# Designing a minibinder for a NifU C-terminal domain

How can a small helical protein grip a surface where oily side chains lie beside charged groups and exposed backbone? Burying hydrocarbon is favorable, but a polar group stripped of water needs a new partner. This is the problem posed by a methionine-rich helical site on the target, a NIF system FeS cluster assembly NifU C-terminal domain-containing protein.

Target sequence: MREKVEEVINKIRPSLQMDGGDIELIDVKDGVVKVMLKGACGSCPMSTMTLKMGVERAVKEAIPEVKEVIAI

Starting binder sequence: SLLLMLKRLYKRWMRKLDEEAEKGNEEYIASAFIFESYAFGLPKEDKREIERLFEEARGSKRRIRRVIRRFRRLVKRQLREMEREERRKARQ

The two are predicted to dock like this:
């Protein structure tokens, strides 16, 4: 599961990096994916958009067993 | 609101797509099509269409700009659907 999650994140990382941000996969356990949003992606309104609208949707489509993606 | 934020991101991201297409930055464009398709909530068939069109357009700035124009239309349609749904909920 972790490897597949990382694969999805790698596909979108260039887009995040171009906007001045980045994302790090911290943990995958019990269907919960924990990530750290960095730079511009870490600001409050952008972090919600990035996490719930982009990252979580992409991860859940590829890995239906994922229940949620949270930022730490 | 989320819709207002997405409309602002639409303007910013479409401008960035045009800029990077002019530079030939296909790596960014490929990633952006994936990420932004999810962020705007495009249907699976639209996401597949964009992926197919982009792969066919590789190596040609003109063809990539055409794919960006198609992508823009799909996103605009999605934003209008989201706006319509938000207005419907506000009246309940």
């Amino acid at each position: 599961m972790r490897e597949k999650v990382e694969e999805v994140i790698n596909k979108i990382r260039p887009s995040l990096q171009m906007d001045g941000g980045d994302i790090e996969l911290i943990d995958v356990k019990d269907g919960v994916v924990k990530v750290m949003l960095k730079g511009a992606c870490g600001s409050c309104p952008m972090s919600t958009m990035t996490l719930k609208m982009g990252v979580e949707r992409a991860v859940k489509e590829a890995i239906p067993e994922v229940k949620e993606v949270i930022a730490i | 609101s989320l819709l207002l934020m997405l409309k602002r991101l639409y303007k910013r991201w479409m401008r960035k797509l045009d800029e990077e297409a002019e530079k030939g930055n296909e790596e960014y464009i490929a990633s952006a099509f994936i990420f932004e398709s999810y962020a705007f909530g495009l249907p699976k068939e639209d996401k597949r269409e964009i992926e197919r069109l982009f792969e066919e357009a590789r190596g040609s700035k003109r063809r990539i700009r055409r794919v960006i124009r198609r992508f823009r239309r799909l996103v605009k349609r999605q934003l209008r659907e989201m706006e319509r749904e938000e207005r419907r909920k506000a009246r309940q």

All structures and binding outcomes here are computed predictions, not measurements.

At the start, binder helix 1 lies along target Met18, Met46, Met49 and Met53. Helix 2 runs from target Lys11 and Ser15 across to Arg57, and helix 3 reaches target Glu61. Residues below are the binder's unless assigned to the target. Each mutant is compared with the parent, the best design so far, and its mutations are kept only if it becomes the new parent.

## Helices 1 and 2 along the target

What does R12E+K16M do in helix 1?

Result: The mutant is expected to be a weaker binder. In the parent, Arg12 grazes target Asp19 and Met46, while Lys16 rests against target Met18. The mutant cannot be placed reliably, but removing two positive charges and adding a negative one near an aspartate may be unfavorable.

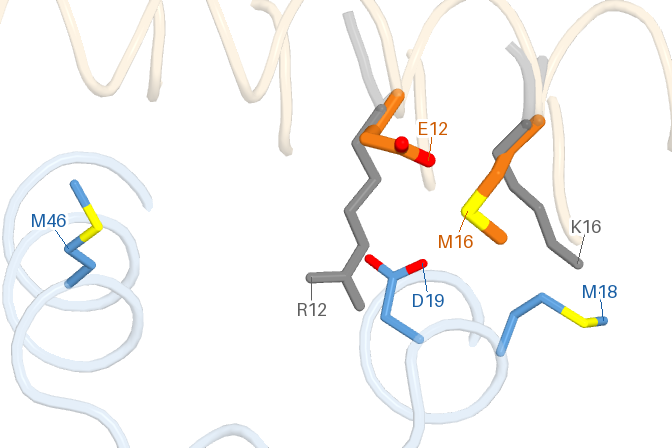
R12E+K16M, with old side chains in gray, new ones in orange and target Met18, Asp19 and Met46 in blue. Each close-up shows one of several predicted models, with close polar atoms joined by dashes; the text counts only contacts that most of the models share.

How does W13L+Y38H, which replaces two large aromatics, fare?

Result: Predicted binding is about the same. Leu13 loses the tryptophan's hydrogen bond to target Asp19 and its contact with target Met49. His38 preserves the tyrosine's contacts, including a hydrogen bond to target Glu61. New packing of Phe35 against target Leu51 and Val55 may offset the losses.

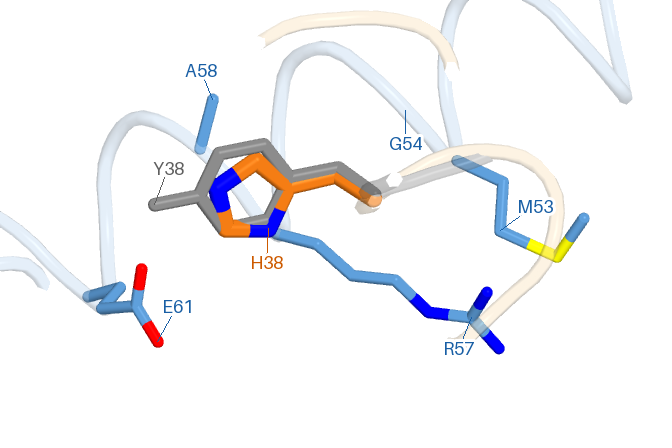
Y38H beside target Gly54, Arg57, Ala58 and Glu61.

What follows from S31L+I34A in helix 2?

Result: A far weaker binder is expected. Ser31 hydrogen-bonds to the backbone of target Lys11, Ile12 and Ser15, and Ile34 leans on that lysine. The mutant has no dependable pose. Leucine lacks the hydroxyl and probably crowds this close approach, though trimming Ile34 may also contribute.

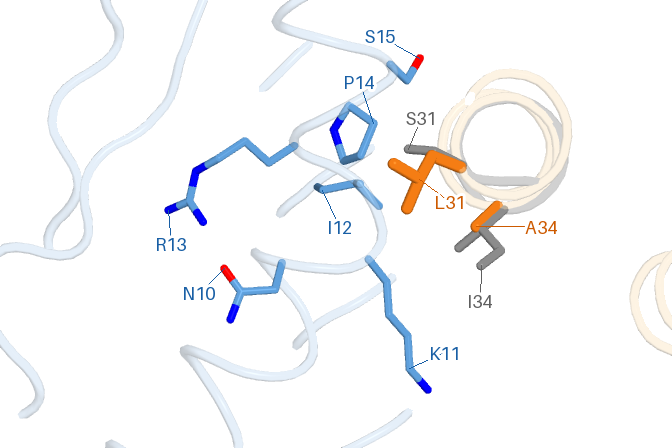
S31L+I34A overlaid on the parent's pose, near target Lys11, Ile12, Pro14 and Ser15.

What is the effect of L9N+E27K?

Result: The mutant is expected to bind about as well as the parent. Leu9 contacts target Met46 and Met49, whereas Asn9 only brushes target Thr50. Met5 picks up target Met46, perhaps compensating. Position 27 skims target Pro14 with either charge.

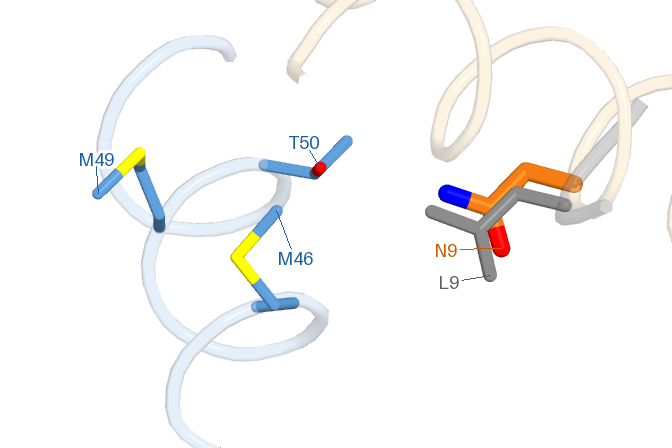
L9N beside target Met46, Met49 and Thr50.

How does the interface respond to S31N+A39R?

Result: This pair is expected to make a weaker binder. The parent has the Ser31 hydrogen bonds and one from the Ala39 backbone to target Arg57, while the mutant's placement is uncertain. Asparagine may be too large for the serine's niche, or Arg39 may repel the target arginine.

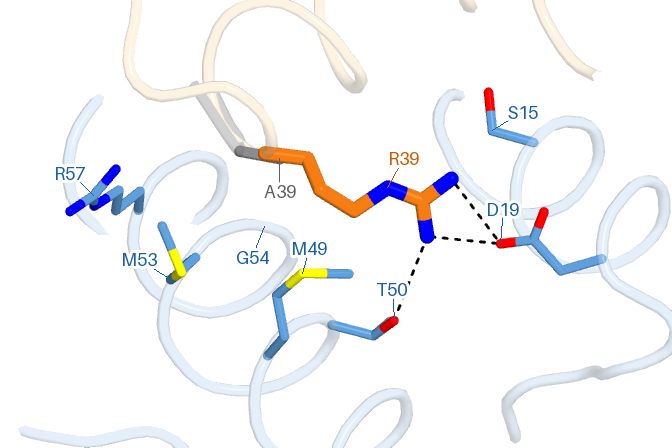
A39R among target Met49, Thr50, Met53, Gly54 and Arg57.

## The nonpolar face of helix 2 and its surroundings

What happens when Y38F removes a single hydroxyl?

Result: The mutant is expected to be a stronger binder and becomes the parent. Phe38 gives up the hydrogen bond to target Glu61 but still lies against target Arg57, Ala58 and Glu61. Perhaps that bond did not repay the cost of taking the hydroxyl out of water.

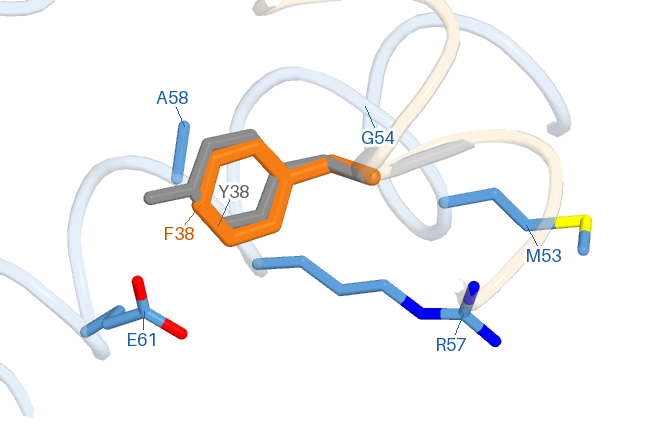
Y38F beside target Arg57, Ala58 and Glu61.

What comes of E27L+F35N?

Result: It is expected to be a far weaker binder. Glu27 is peripheral, but Phe35 sits among target Ile12, Ser15, Leu16, Thr50 and Gly54. No convincing pose emerges for the mutant. A polar amide in this largely nonpolar hollow is the likelier cause.

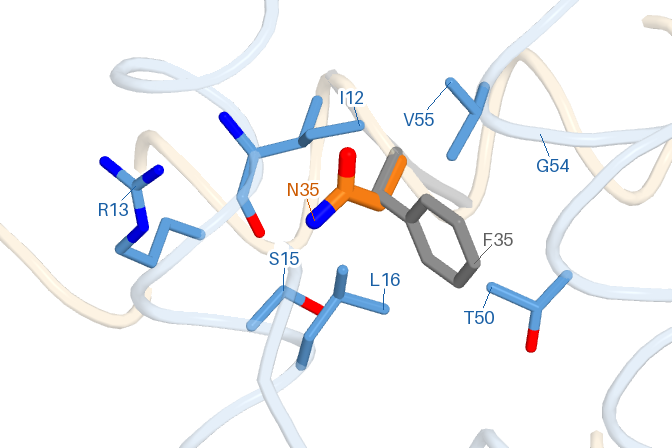
F35N overlaid on the parent's pose, among target Ile12, Leu16, Thr50 and Gly54.

How does R12Q+K47R compare with the parent?

Result: Weaker binding is expected. Arg47 keeps the lysine's salt bridge to target Glu61. Gln12 loses the arginine's light touch on the target, and Trp13 loses its hydrogen bond to target Asp19. Both mutants lacking Arg12 fare worse, suggesting that its charge helps, although neither isolates it.

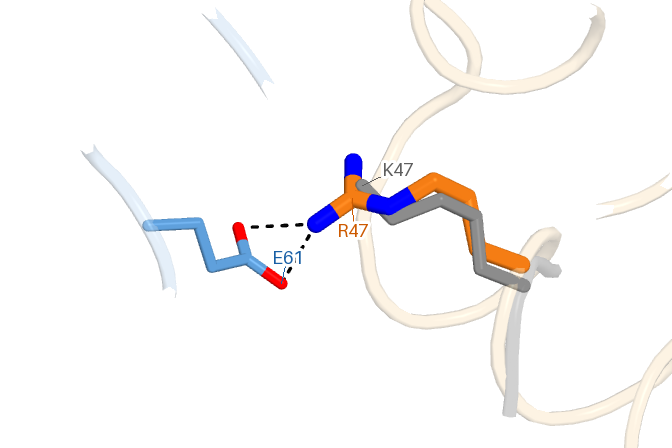
K47R beside target Glu61.

What does F35L do alone?

Result: The mutant is expected to be a weaker binder. Leu35 still meets target Ile12, Thr50 and Gly54 but no longer reaches target Ser15 or Leu16, and Trp13 again loses its hydrogen bond. In this background, leucine seems to underfill the hollow.

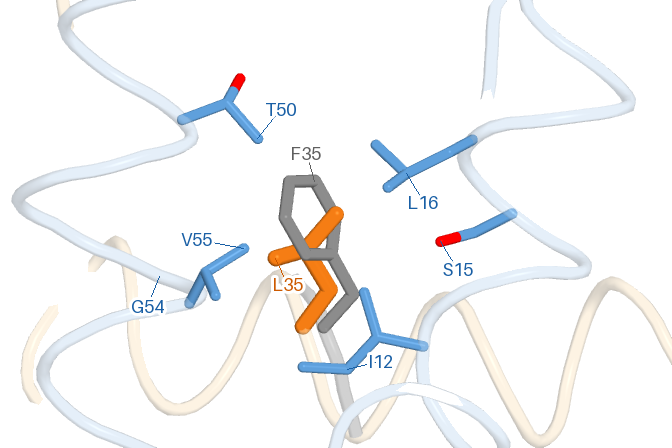
F35L among target Ile12, Ser15, Leu16, Thr50 and Gly54.

And what does F35L+A39V do?

Result: The pair is expected to be a stronger binder, and both mutations enter the parent. Leu35 contacts target Ile12 and Leu16. Ala39 had only skimmed the surface, whereas the Val39 backbone hydrogen-bonds to target Arg57, and Trp13 gains target Leu51. Since F35L alone was unfavorable, valine makes the difference here, possibly by changing how the helix sits.

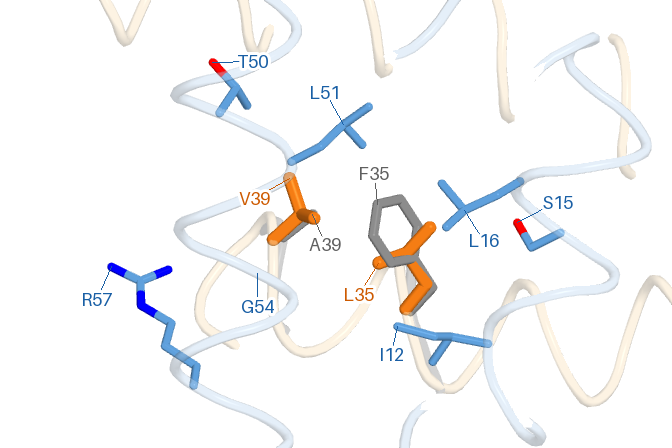
F35L+A39V near target Ile12, Leu16, Leu51 and Arg57.

With Leu35 in place, what is the effect of F38Y+V39A?

Result: A far weaker binder is expected. Tyr38 regains the hydrogen bond to target Glu61 and Ala39 keeps the backbone bond to target Arg57, while Trp13 loses target Asp19 and Ile34 loses target Ile12. The direction fits the earlier preferences for Phe38 and Val39, but the contacts hardly explain the size.

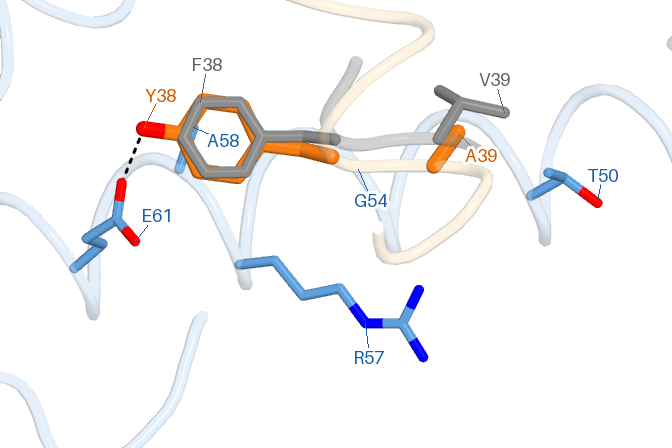
F38Y+V39A beside target Gly54, Arg57, Ala58 and Glu61.

## Helix 2 and the flanking helices

How does S1D+S31M fare?

Result: This mutant is expected to be a far weaker binder. Ser1 makes only glancing contact with target Met46, while Ser31 nestles against the target backbone. The mutant cannot be positioned with confidence, plausibly because methionine adds bulk and cannot replace the serine's hydrogen bonds.

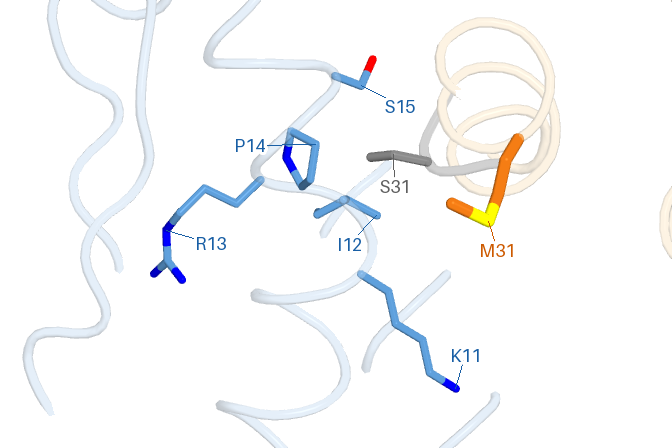
S31M overlaid on the parent's pose, near target Lys11, Ile12, Pro14 and Ser15.

What happens with F38Y+V39L?

Result: Binding is expected to be far weaker. Leu39 adds packing against target Thr50, Met53 and Gly54, and Tyr38 bonds to target Glu61. However, Trp13 loses target Asp19 and Leu51, and Lys16 loses target Met18. Extra bulk on helix 2 may shift helix 1 away from these partners.

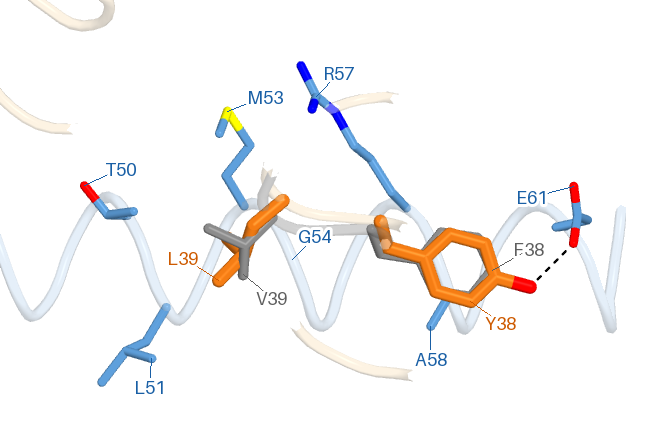
F38Y+V39L near target Thr50, Met53, Gly54, Arg57 and Glu61.

What follows from S31P+K47S?

Result: The mutant is expected to be a far weaker binder. It lacks both the Ser31 hydroxyl and the charge that paired with target Glu61, and it finds no reliable pose. Proline may also distort helix 2. These effects cannot be separated.

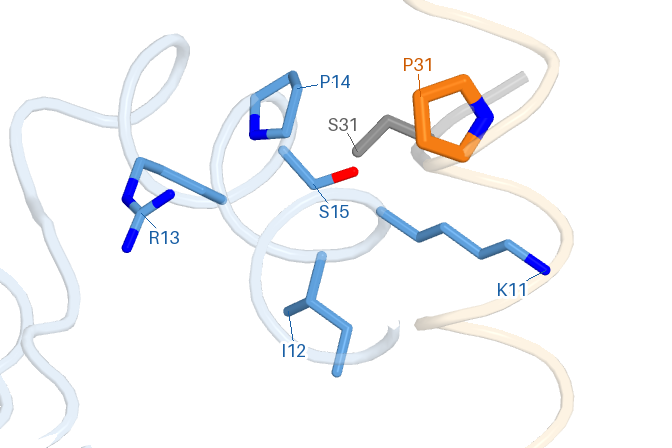
S31P overlaid on the parent's pose, near target Lys11, Ile12, Pro14 and Ser15.

How does L9M+K47R compare?

Result: A stronger binder is expected, and it becomes the parent. Leu9 had been contacting target Thr50, whereas Met9 lies against target Met46 and Met49. Met5 gains target Met49, Leu6 gains target Met53, and Arg47 maintains the salt bridge. Flexible methionine may fit this pliable patch well, though either mutation could contribute.

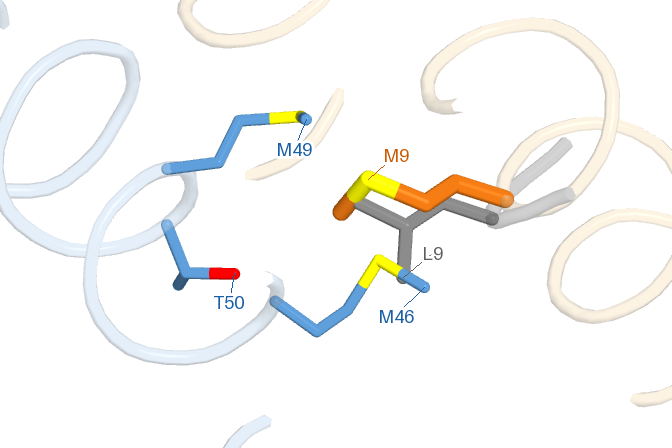
L9M beside target Met46, Met49 and Thr50.

What does N25H+F38S do?

Result: It is expected to be a far weaker binder. Loop residue 25 loses a marginal contact with target Met18. Ser38 still touches target Gly54 and Ala58 but lacks the ring's packing against target Arg57 and Glu61, probably the greater loss.

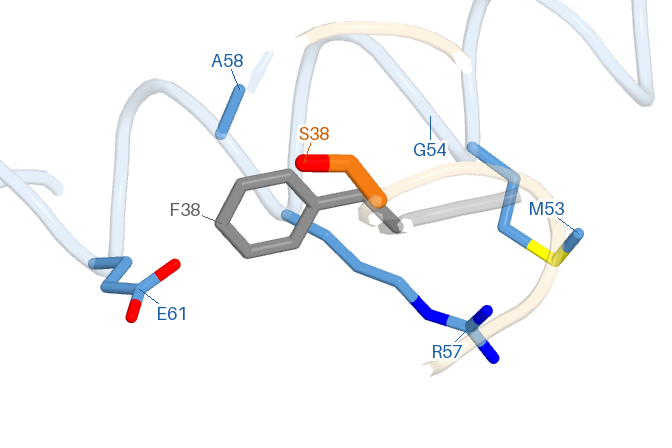
F38S beside target Gly54, Arg57, Ala58 and Glu61.

What happens when L35T+V39F redistributes bulk along helix 2?

Result: The prediction is a far weaker binder. Thr35 keeps target Ile12 and hydrogen-bonds to target Ser15, but loses target Thr50 and Gly54. Phe39 spreads over target Met49, Thr50 and Met53, while Met9 loses target Met49. The added ring apparently cannot make up for a smaller, more polar residue in the hollow, and may itself intrude.

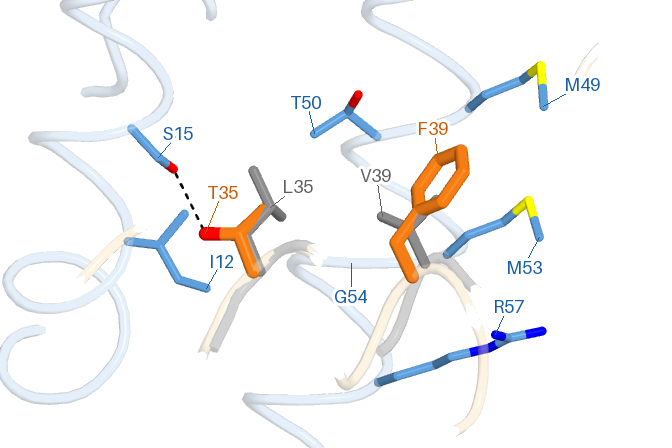
L35T+V39F near target Ile12, Ser15, Met49, Thr50 and Met53.

## The polar rim

What is the effect of E20K+R47N?

Result: The mutant is expected to be a far weaker binder. Asn47 loses the salt bridge to target Glu61, and Lys20 scarcely reaches target Met18, where Glu20 had rested. Met9 also leaves target Met46 and Met49. These losses seem to outweigh a new salt bridge from Lys16 to target Asp19.

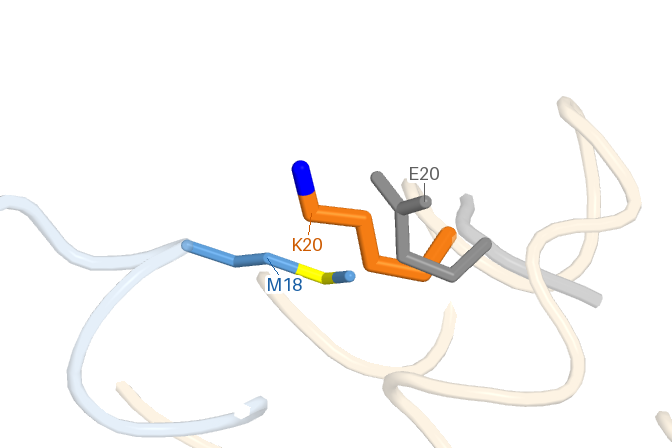
E20K beside target Met18.

What comes of R8L+E20Q?

Result: This mutant is expected to be a stronger binder, and both mutations are kept. Position 8 has no lasting target contact before or after, and Gln20 lies against target Met18 as Glu20 did. The contacts do not explain the gain, though removing a negative charge near target Asp19 might help.

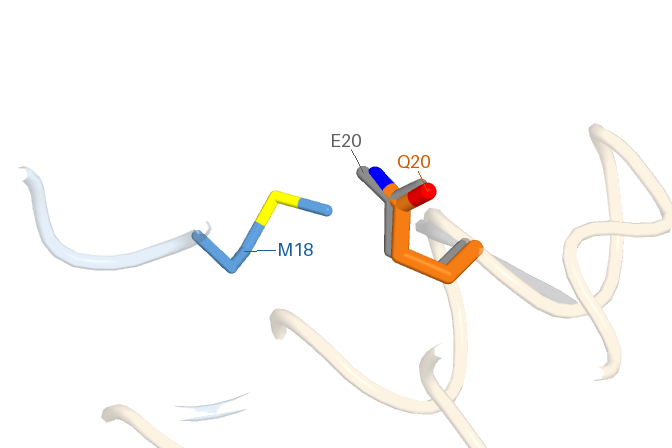
E20Q beside target Met18.

## The whole interface

The best design carries R8L+L9M+E20Q+F35L+Y38F+A39V+K47R and is expected to be a far stronger binder than the starting design.

Final binder sequence: SLLLMLKLMYKRWMRKLDEQAEKGNEEYIASAFILESFVFGLPKEDRREIERLFEEARGSKRRIRRVIRRFRRLVKRQLREMEREERRKARQ

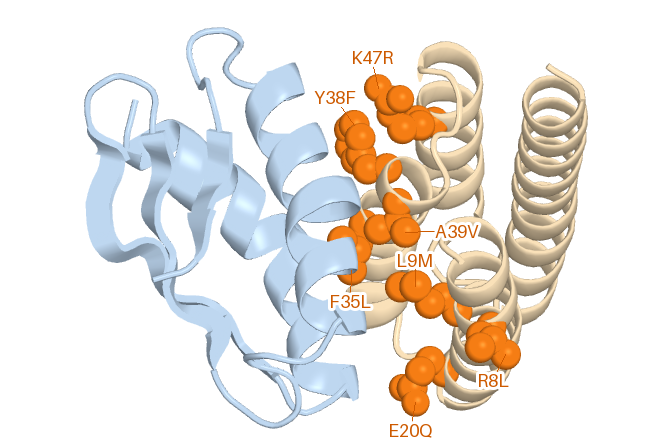
The final complex, with the target in pale blue, the binder in pale orange and side chains that differ from the start as orange spheres.

The predictions favor an interface built around helix 2. Position 31 suits serine, whose small hydroxyl reaches the target backbone. Every mutant replacing it fared worse, although each carried a second mutation. Position 35 calls for a sizeable nonpolar side chain beside target Ile12, with leucine favored when accompanied by Val39. Position 38 suits a ring across target Arg57, Ala58 and Glu61, with phenylalanine preferred to tyrosine.

Around this core, the favored design covers the target's methionine patch with Leu2, Met5, Leu6 and Met9, sets neutral Gln20 against target Met18, and offers target Glu61 a positive charge from position 47. Mostly on the evidence of paired mutations, the predictions argue against small polar residues at 35 or 38, side chains larger than valine at 39, and removing the positive charges at 12 or 47.